The target is a LytTR family transcriptional regulator from Eubacteriales.

Target sequence: MKVDIRIDPACGEPAVTITAPALTDEIKALAARLEGGAALVGWDGARAVPLEEADILRCYGEEKGVRVQTPGGVYDLKERLYELEARLDRHAFARISHSEIVNLRKITALDLSLTGTIRITLAGGTVCYASRRYVKKIKEALGL

Starting minibinder: MTDEELFELFLEYAKKGKSSELVKKYSYDELMRIAEVAKEKAKTEEQQFFAYAFELLVRFANQ

This is the structural model for those sequences.
Amino acid sequence: MKVDIRIDPACGEPAVTITAPALTDEIKALAARLEGGAALVGWDGARAVPLEEADILRCYGEEKGVRVQTPGGVYDLKERLYELEARLDRHAFARISHSEIVNLRKITALDLSLTGTIRITLAGGTVCYASRRYVKKIKEALGL
Amino acid sequence: MTDEELFELFLEYAKKGKSSELVKKYSYDELMRIAEVAKEKAKTEEQQFFAYAFELLVRFANQ
Repeated sequence: MKVDIRIDPACGEPAVTITAPALTDEIKALAARLEGGAALVGWDGARAVPLEEADILRCYGEEKGVRVQTPGGVYDLKERLYELEARLDRHAFARISHSEIVNLRKITALDLSLTGTIRITLAGGTVCYASRRYVKKIKEALGL
Repeated sequence: MTDEELFELFLEYAKKGKSSELVKKYSYDELMRIAEVAKEKAKTEEQQFFAYAFELLVRFANQ
């Protein structure tokens, strides 16, 4: 790969342009690193759908695998929740239970549950429950 | 409202699981006063947790 660096004092914000003969997985990965995150791929059966982190509402699942909910649908992920927790932006995503990660920027309401959990409502109306042991992580992720 | 009245209001909404309605009804300054009263008057571990979690709700709504 050839890299040319041009310094222009009149330039506002730095920019990167990738010129390539095809959009390969290698080019996608490079672009994702430059934007500050790795690209995720959701699976609808055998169909691969590239995902934007900003569109993710939540990741959930357990022993049978991990799913991701977006406004466009629910897809299978190949990653485990532990891997996603390490990989997703920790200021935007938080583990809220053993089996669930939510996008904090998609939360529309928080309420206290009578069972001692926090009831979380996401954009689009999905309801999730955070256990007491995860409330500290949520507070830290929100910068509160 | 008195501190005692605020604490009873907090407990009522916490019991019903409707703290988001309370958060929508009052200003940030009023809600922070409710949160401080709840922390001061909480006597059980459950009440202390609810007071802590309520402050989270208030600060979240203020973002």

All structures and outcomes here are computed predictions, judged at the binding interface, rather than measurements.

The first mutant, A53M, is expected to bind about as well as the starting design. Position 53 lies in the binder's helix 4, but neither design can be placed reliably on the target, so there are no contacts to interpret. The starting design remains the running best.

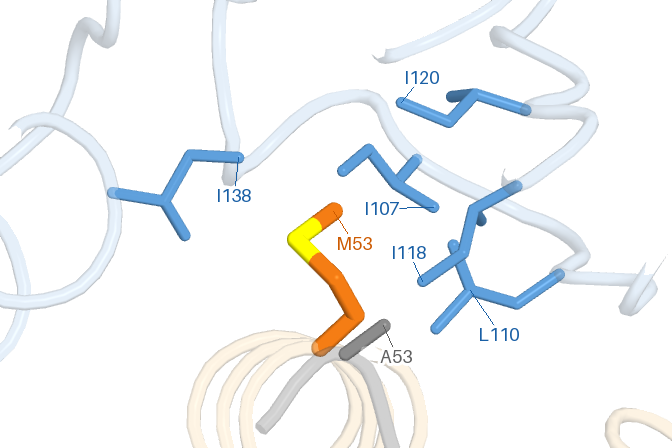
A53M with target Ile107, Leu110, Ile118, Ile120 and Ile138, the old binder laid onto the new pose; close-ups show the old side chain gray, the new one orange and target residues blue. Here and below, any dashes link polar atoms that lie close in one sampled model; the description keeps to bonds found in a majority of the models.

K18N/R59Y/Q63V is expected to be a stronger binder. A defined pose emerges, in which Tyr59 on binder helix 4 rests against target Leu142 and Leu144. The binder's loop residues Asn18 and Val63 make no consistent contact. An aromatic ring plausibly suits these leucines better than a charged arginine, though the mutations arrive together and none can take sole credit. All three are carried forward.

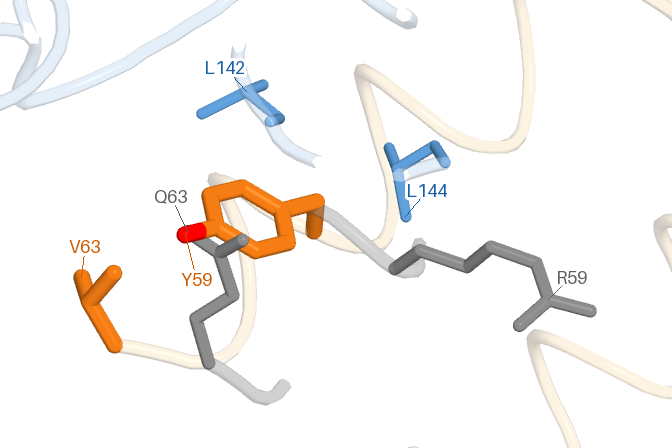
R59Y and Q63V with target Leu142 and Leu144.

Y52L, in helix 4, gives a weaker predicted binder. Binder Tyr52 lies against target Val135 and Lys139, and its backbone hydrogen-bonds to that lysine. Leu52 touches both and also target Lys136, but lacks the bond. The pose shifts: binder Ala53 leaves target Leu112, while the backbone of binder Ser19 bonds to target Asp111. The ring may help seat the helix.

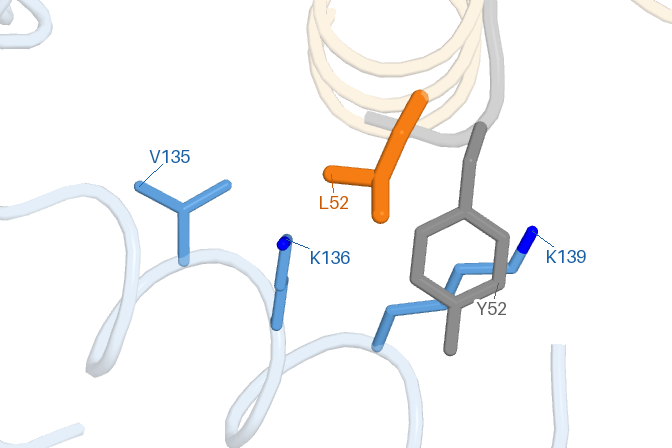
Y52L with target Val135, Lys136 and Lys139, the old binder laid onto the new pose.

With S19V, in helix 2, binding is expected to weaken. Binder Ser19 hydrogen-bonds to target Asp111, whereas valine has no hydroxyl and only grazes target Leu112. A small polar residue seems the better neighbor for this aspartate.

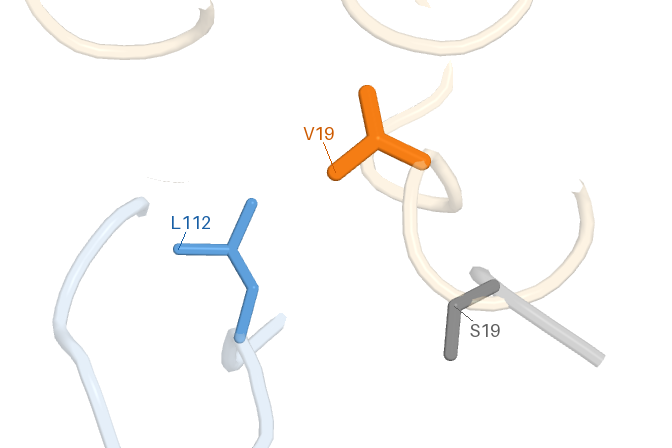
S19V with target Leu112, the old binder laid onto the new pose.

A14G/Y52L is expected to be a much stronger binder. In binder helix 1, Ala14 only brushes target Leu114, but Gly14 forms a backbone-to-backbone hydrogen bond with it, and binder Leu11 now packs there too. Binder Ser19 gains bonds to target Asp111 and the Leu112 backbone, while binder Leu52 keeps the backbone bond to target Lys139.

Since Y52L alone is unfavorable on the same background, the gain points to A14G. Removing a methyl group probably lets the backbones approach closely enough to bond. Both mutations enter the running best.

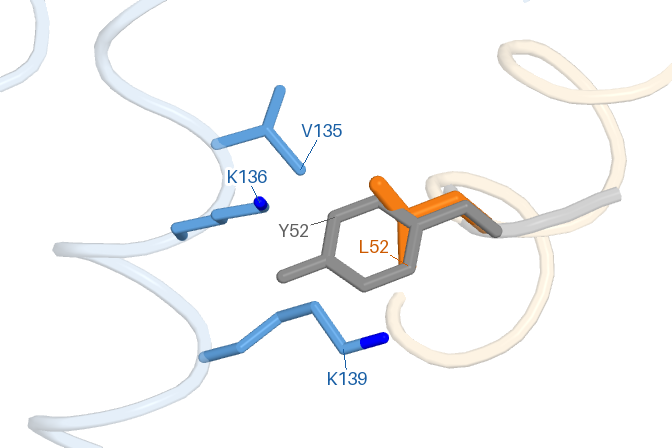
Y52L with target Val135, Lys136 and Lys139.

F60I, in helix 4, is expected to make a much weaker binder. Binder Phe60 spans target Ile107, Leu110 and Leu142, of which isoleucine reaches only Ile107. Both side chains are hydrophobic, but the shorter, branched one apparently cannot cover this patch.

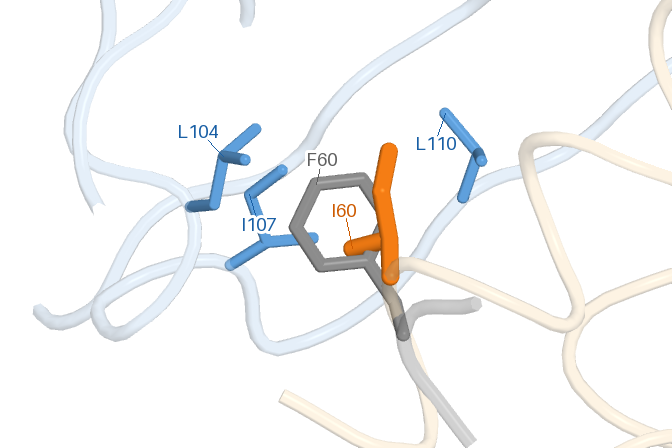
F60I with target Leu104, Ile107 and Leu110, the old binder laid onto the new pose.

For S20Y, in helix 2, the prediction is much weaker binding. Binder Ser20 pairs its backbone with that of target Leu110 and bonds to target Asp111 through both backbone and side chain. Tyr20 loses these bonds and hardly meets the aspartate, and binder Leu11 parts from target Leu114. The ring is probably too bulky for so close an approach.

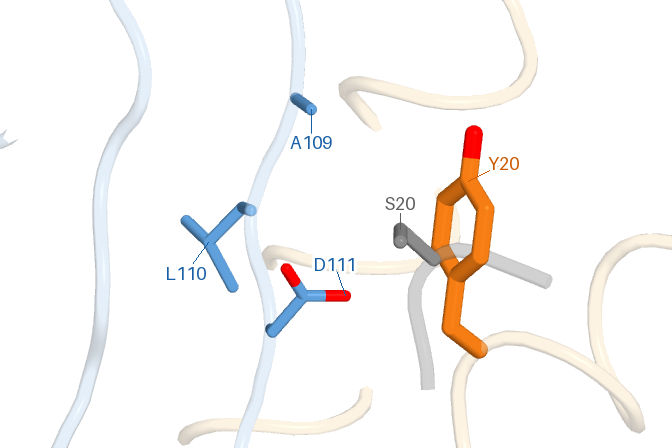
S20Y with target Ala109, Leu110 and Asp111.

D29E/F60I is expected to be a much weaker binder. Position 29, in binder helix 3, has no lasting target contact with either acid. Binder Ile60 again gives up target Leu110 and Leu142. F60I alone causes a large loss, so this mutant says little about D29E.

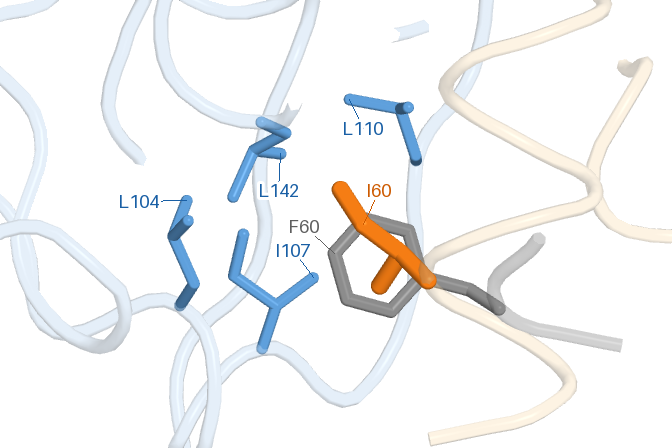
F60I with target Leu104, Ile107, Leu110 and Leu142.

F50E, in helix 4, sharply weakens predicted binding. Binder Phe50 lies along target Leu112, Ser113 and Leu114, while glutamate merely skims Leu112. Binder Leu11 and Gly14 also lose their hold on target Leu114. A charged group is costly to bury against leucines, and losing the ring may unsettle the contacts around it.

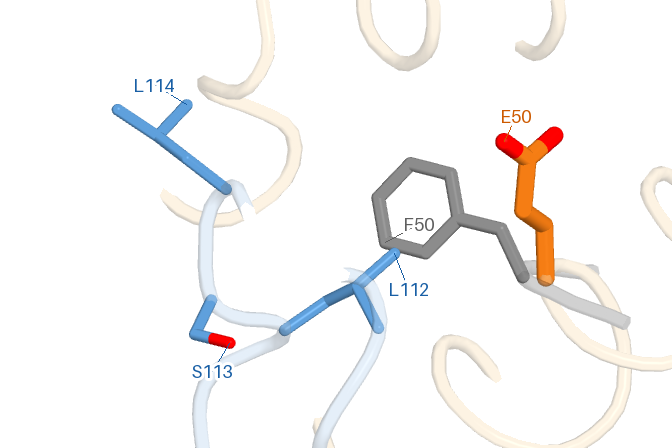
F50E with target Leu112, Ser113 and Leu114.

S19V, now made on the running best with Gly14, is expected to be a much weaker binder. Here binder Ser19 bonds through its backbone to target Asp111 and through its hydroxyl to the target Leu112 backbone. Valine keeps neither, and the backbone pairings of binder Gly14 and Ser20 disappear too. The penalty may be larger than before because more of the interface now depends on this serine.

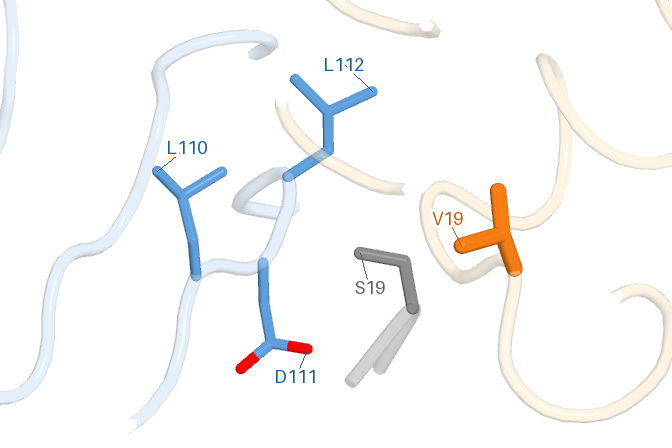
S19V with target Leu110, Asp111 and Leu112.

L31A, in helix 3, yields a weaker predicted binder. Neither residue makes a stable target contact, so direct contacts do not explain the result. Elsewhere, binder Leu11 and Gly14 disengage from target Leu114, and binder Lys39 nears the like charge of target Lys139. Perhaps the leucine supports the binder's own fold.

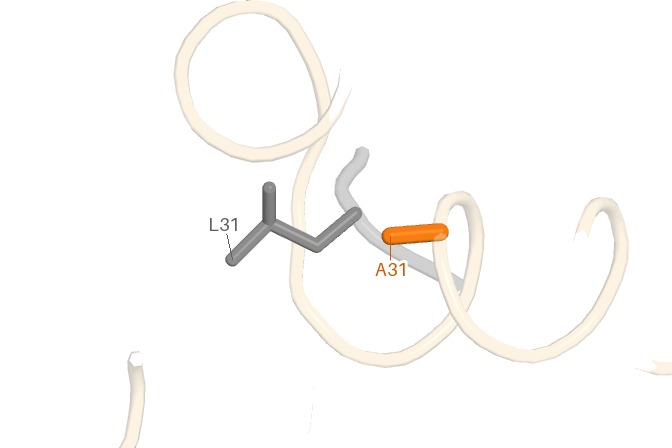
L31A, with no target residue close enough to be drawn.

F60Y is expected to be a stronger binder. Binder Tyr60 preserves the ring's packing against target Ile107, Leu110 and Leu142 and adds a hydrogen bond to the target Leu104 backbone. The likely benefit is that the hydroxyl finds a polar partner at no cost in hydrophobic coverage. Tyr60 is carried forward.

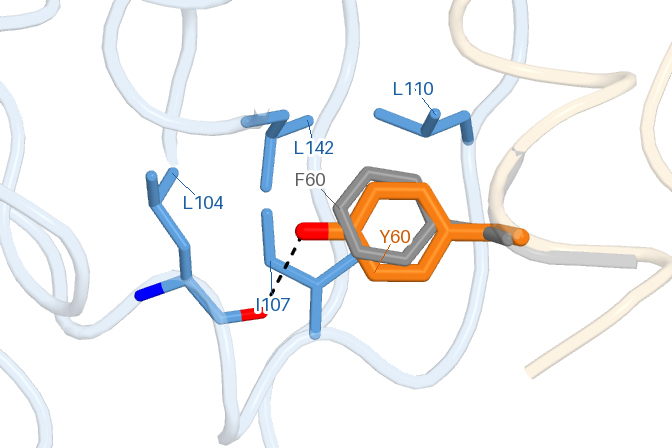
F60Y with target Leu104, Ile107, Leu110 and Leu142.

On this running best, A53M is expected to give a much weaker binder. Binder Ala53 touches target Leu112, and methionine extends to target Ile118 and Val135 as well. However, binder Ser19 and Ser20 lose their backbone bonds to target Asp111 and Leu110, respectively. The longer side chain may wedge the partners apart, a cost that would not show in the starting design with its unsettled pose. Extra packing need not be a net gain.

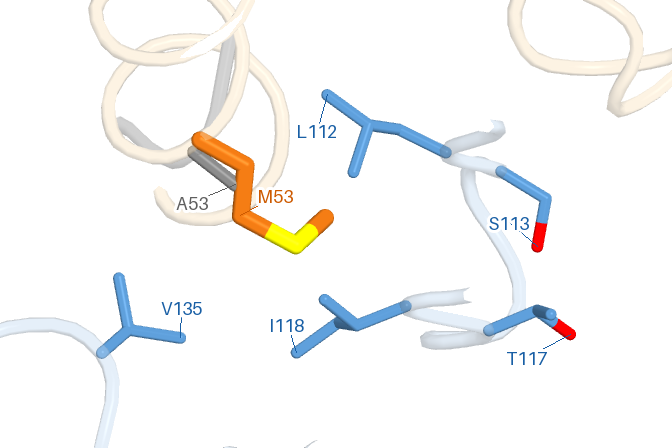
A53M with target Leu112, Ser113, Thr117, Ile118 and Val135.

L52F strengthens predicted binding. Binder Leu52 contacts only target Lys139, whereas Phe52 also covers target Val135 and Lys136 and keeps the backbone bond. Tyrosine also outperforms leucine here, which suggests that a flat ring fits well against the valine and the nonpolar stems of the lysines. Phe52 joins the running best.

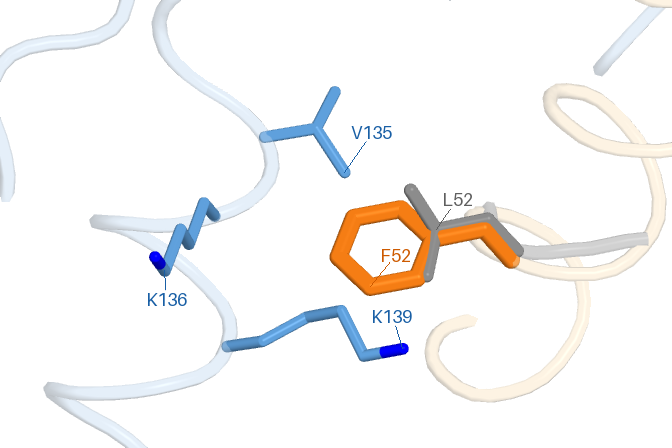
L52F with target Val135, Lys136 and Lys139.

S20V/Q47V is expected to be a weaker binder. Binder Val20 forfeits the serine's hydrogen bonds to target Leu110 and Asp111, although binder Tyr13 and Ser19 find new ones along that stretch. Position 47, in binder helix 4, makes only glancing contact with target Leu114 before and after. The contacts suggest S20V as the cause, but the mutations are not tested separately.

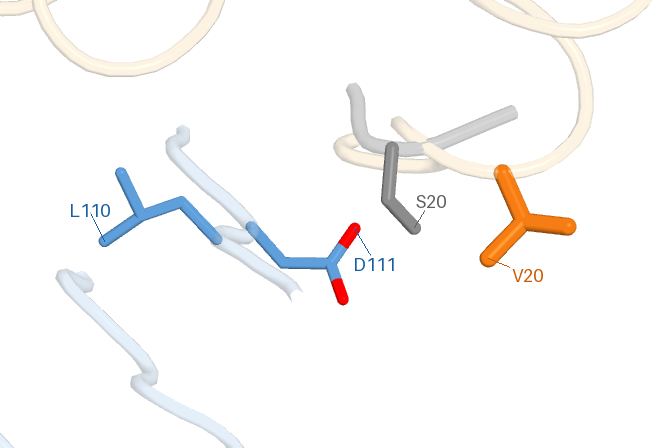
S20V with target Leu110 and Asp111.

S19V, made with Phe52 and Tyr60 in place, is expected to bind much more weakly. Valine trades the serine's bonds for a faint touch on target Leu112. Binder Leu11 loses target Leu114, and binder Ser20 loses its pairing with target Leu110. The gains in helix 4 do not appear to make Ser19 dispensable.

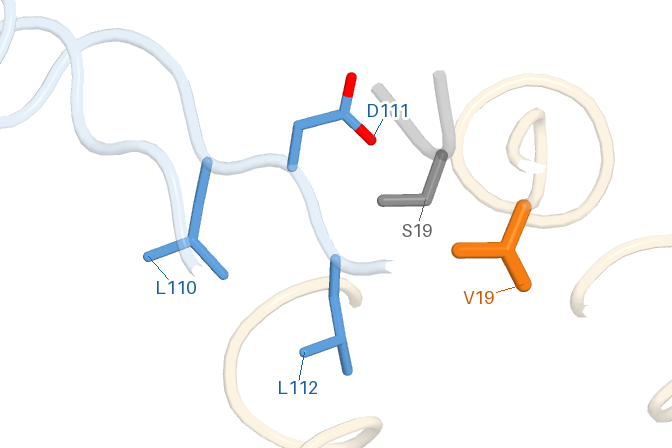
S19V with target Leu110, Asp111 and Leu112.

The overall best design carries A14G/K18N/Y52F/R59Y/F60Y/Q63V relative to the start, and is expected to be a much stronger binder than the starting design.

Final sequence: MTDEELFELFLEYGKKGNSSELVKKYSYDELMRIAEVAKEKAKTEEQQFFAFAFELLVYYANV

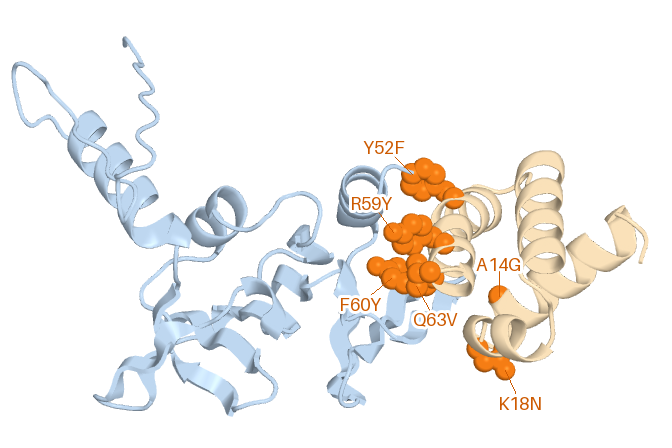
The whole final complex, with the target pale blue, the binder pale orange and side chains that differ from the start as orange spheres.

For this target, the predictions favor a binder that hydrogen-bonds closely along the stretch from target Leu110 to Leu114. That calls for small residues on the binder: glycine at 14 to permit backbone pairing, serines at 19 and 20 to bond with target Asp111 and the neighboring backbone, and alanine at 53 to leave room. Binder Leu11 and Phe50 add hydrophobic cover around target Leu114.

They also favor aromatic rings along binder helix 4: Phe52 against target Val135, Lys136 and Lys139; Tyr59 against target Leu142 and Leu144; and Tyr60 across target Ile107, Leu110 and Leu142, with its hydroxyl reaching the target Leu104 backbone. Binder Phe49, Leu56 and Leu57 extend the packing, and binder Glu55 forms a salt bridge with target Lys139, though no mutant tests these positions.

The predictions disfavor branched or bulky replacements for the binder's two serines, a negative charge at 50, a long side chain at 53, and aliphatic residues in place of the rings at 52 and 60. They also argue against trimming binder Leu31, even though it lies outside the interface.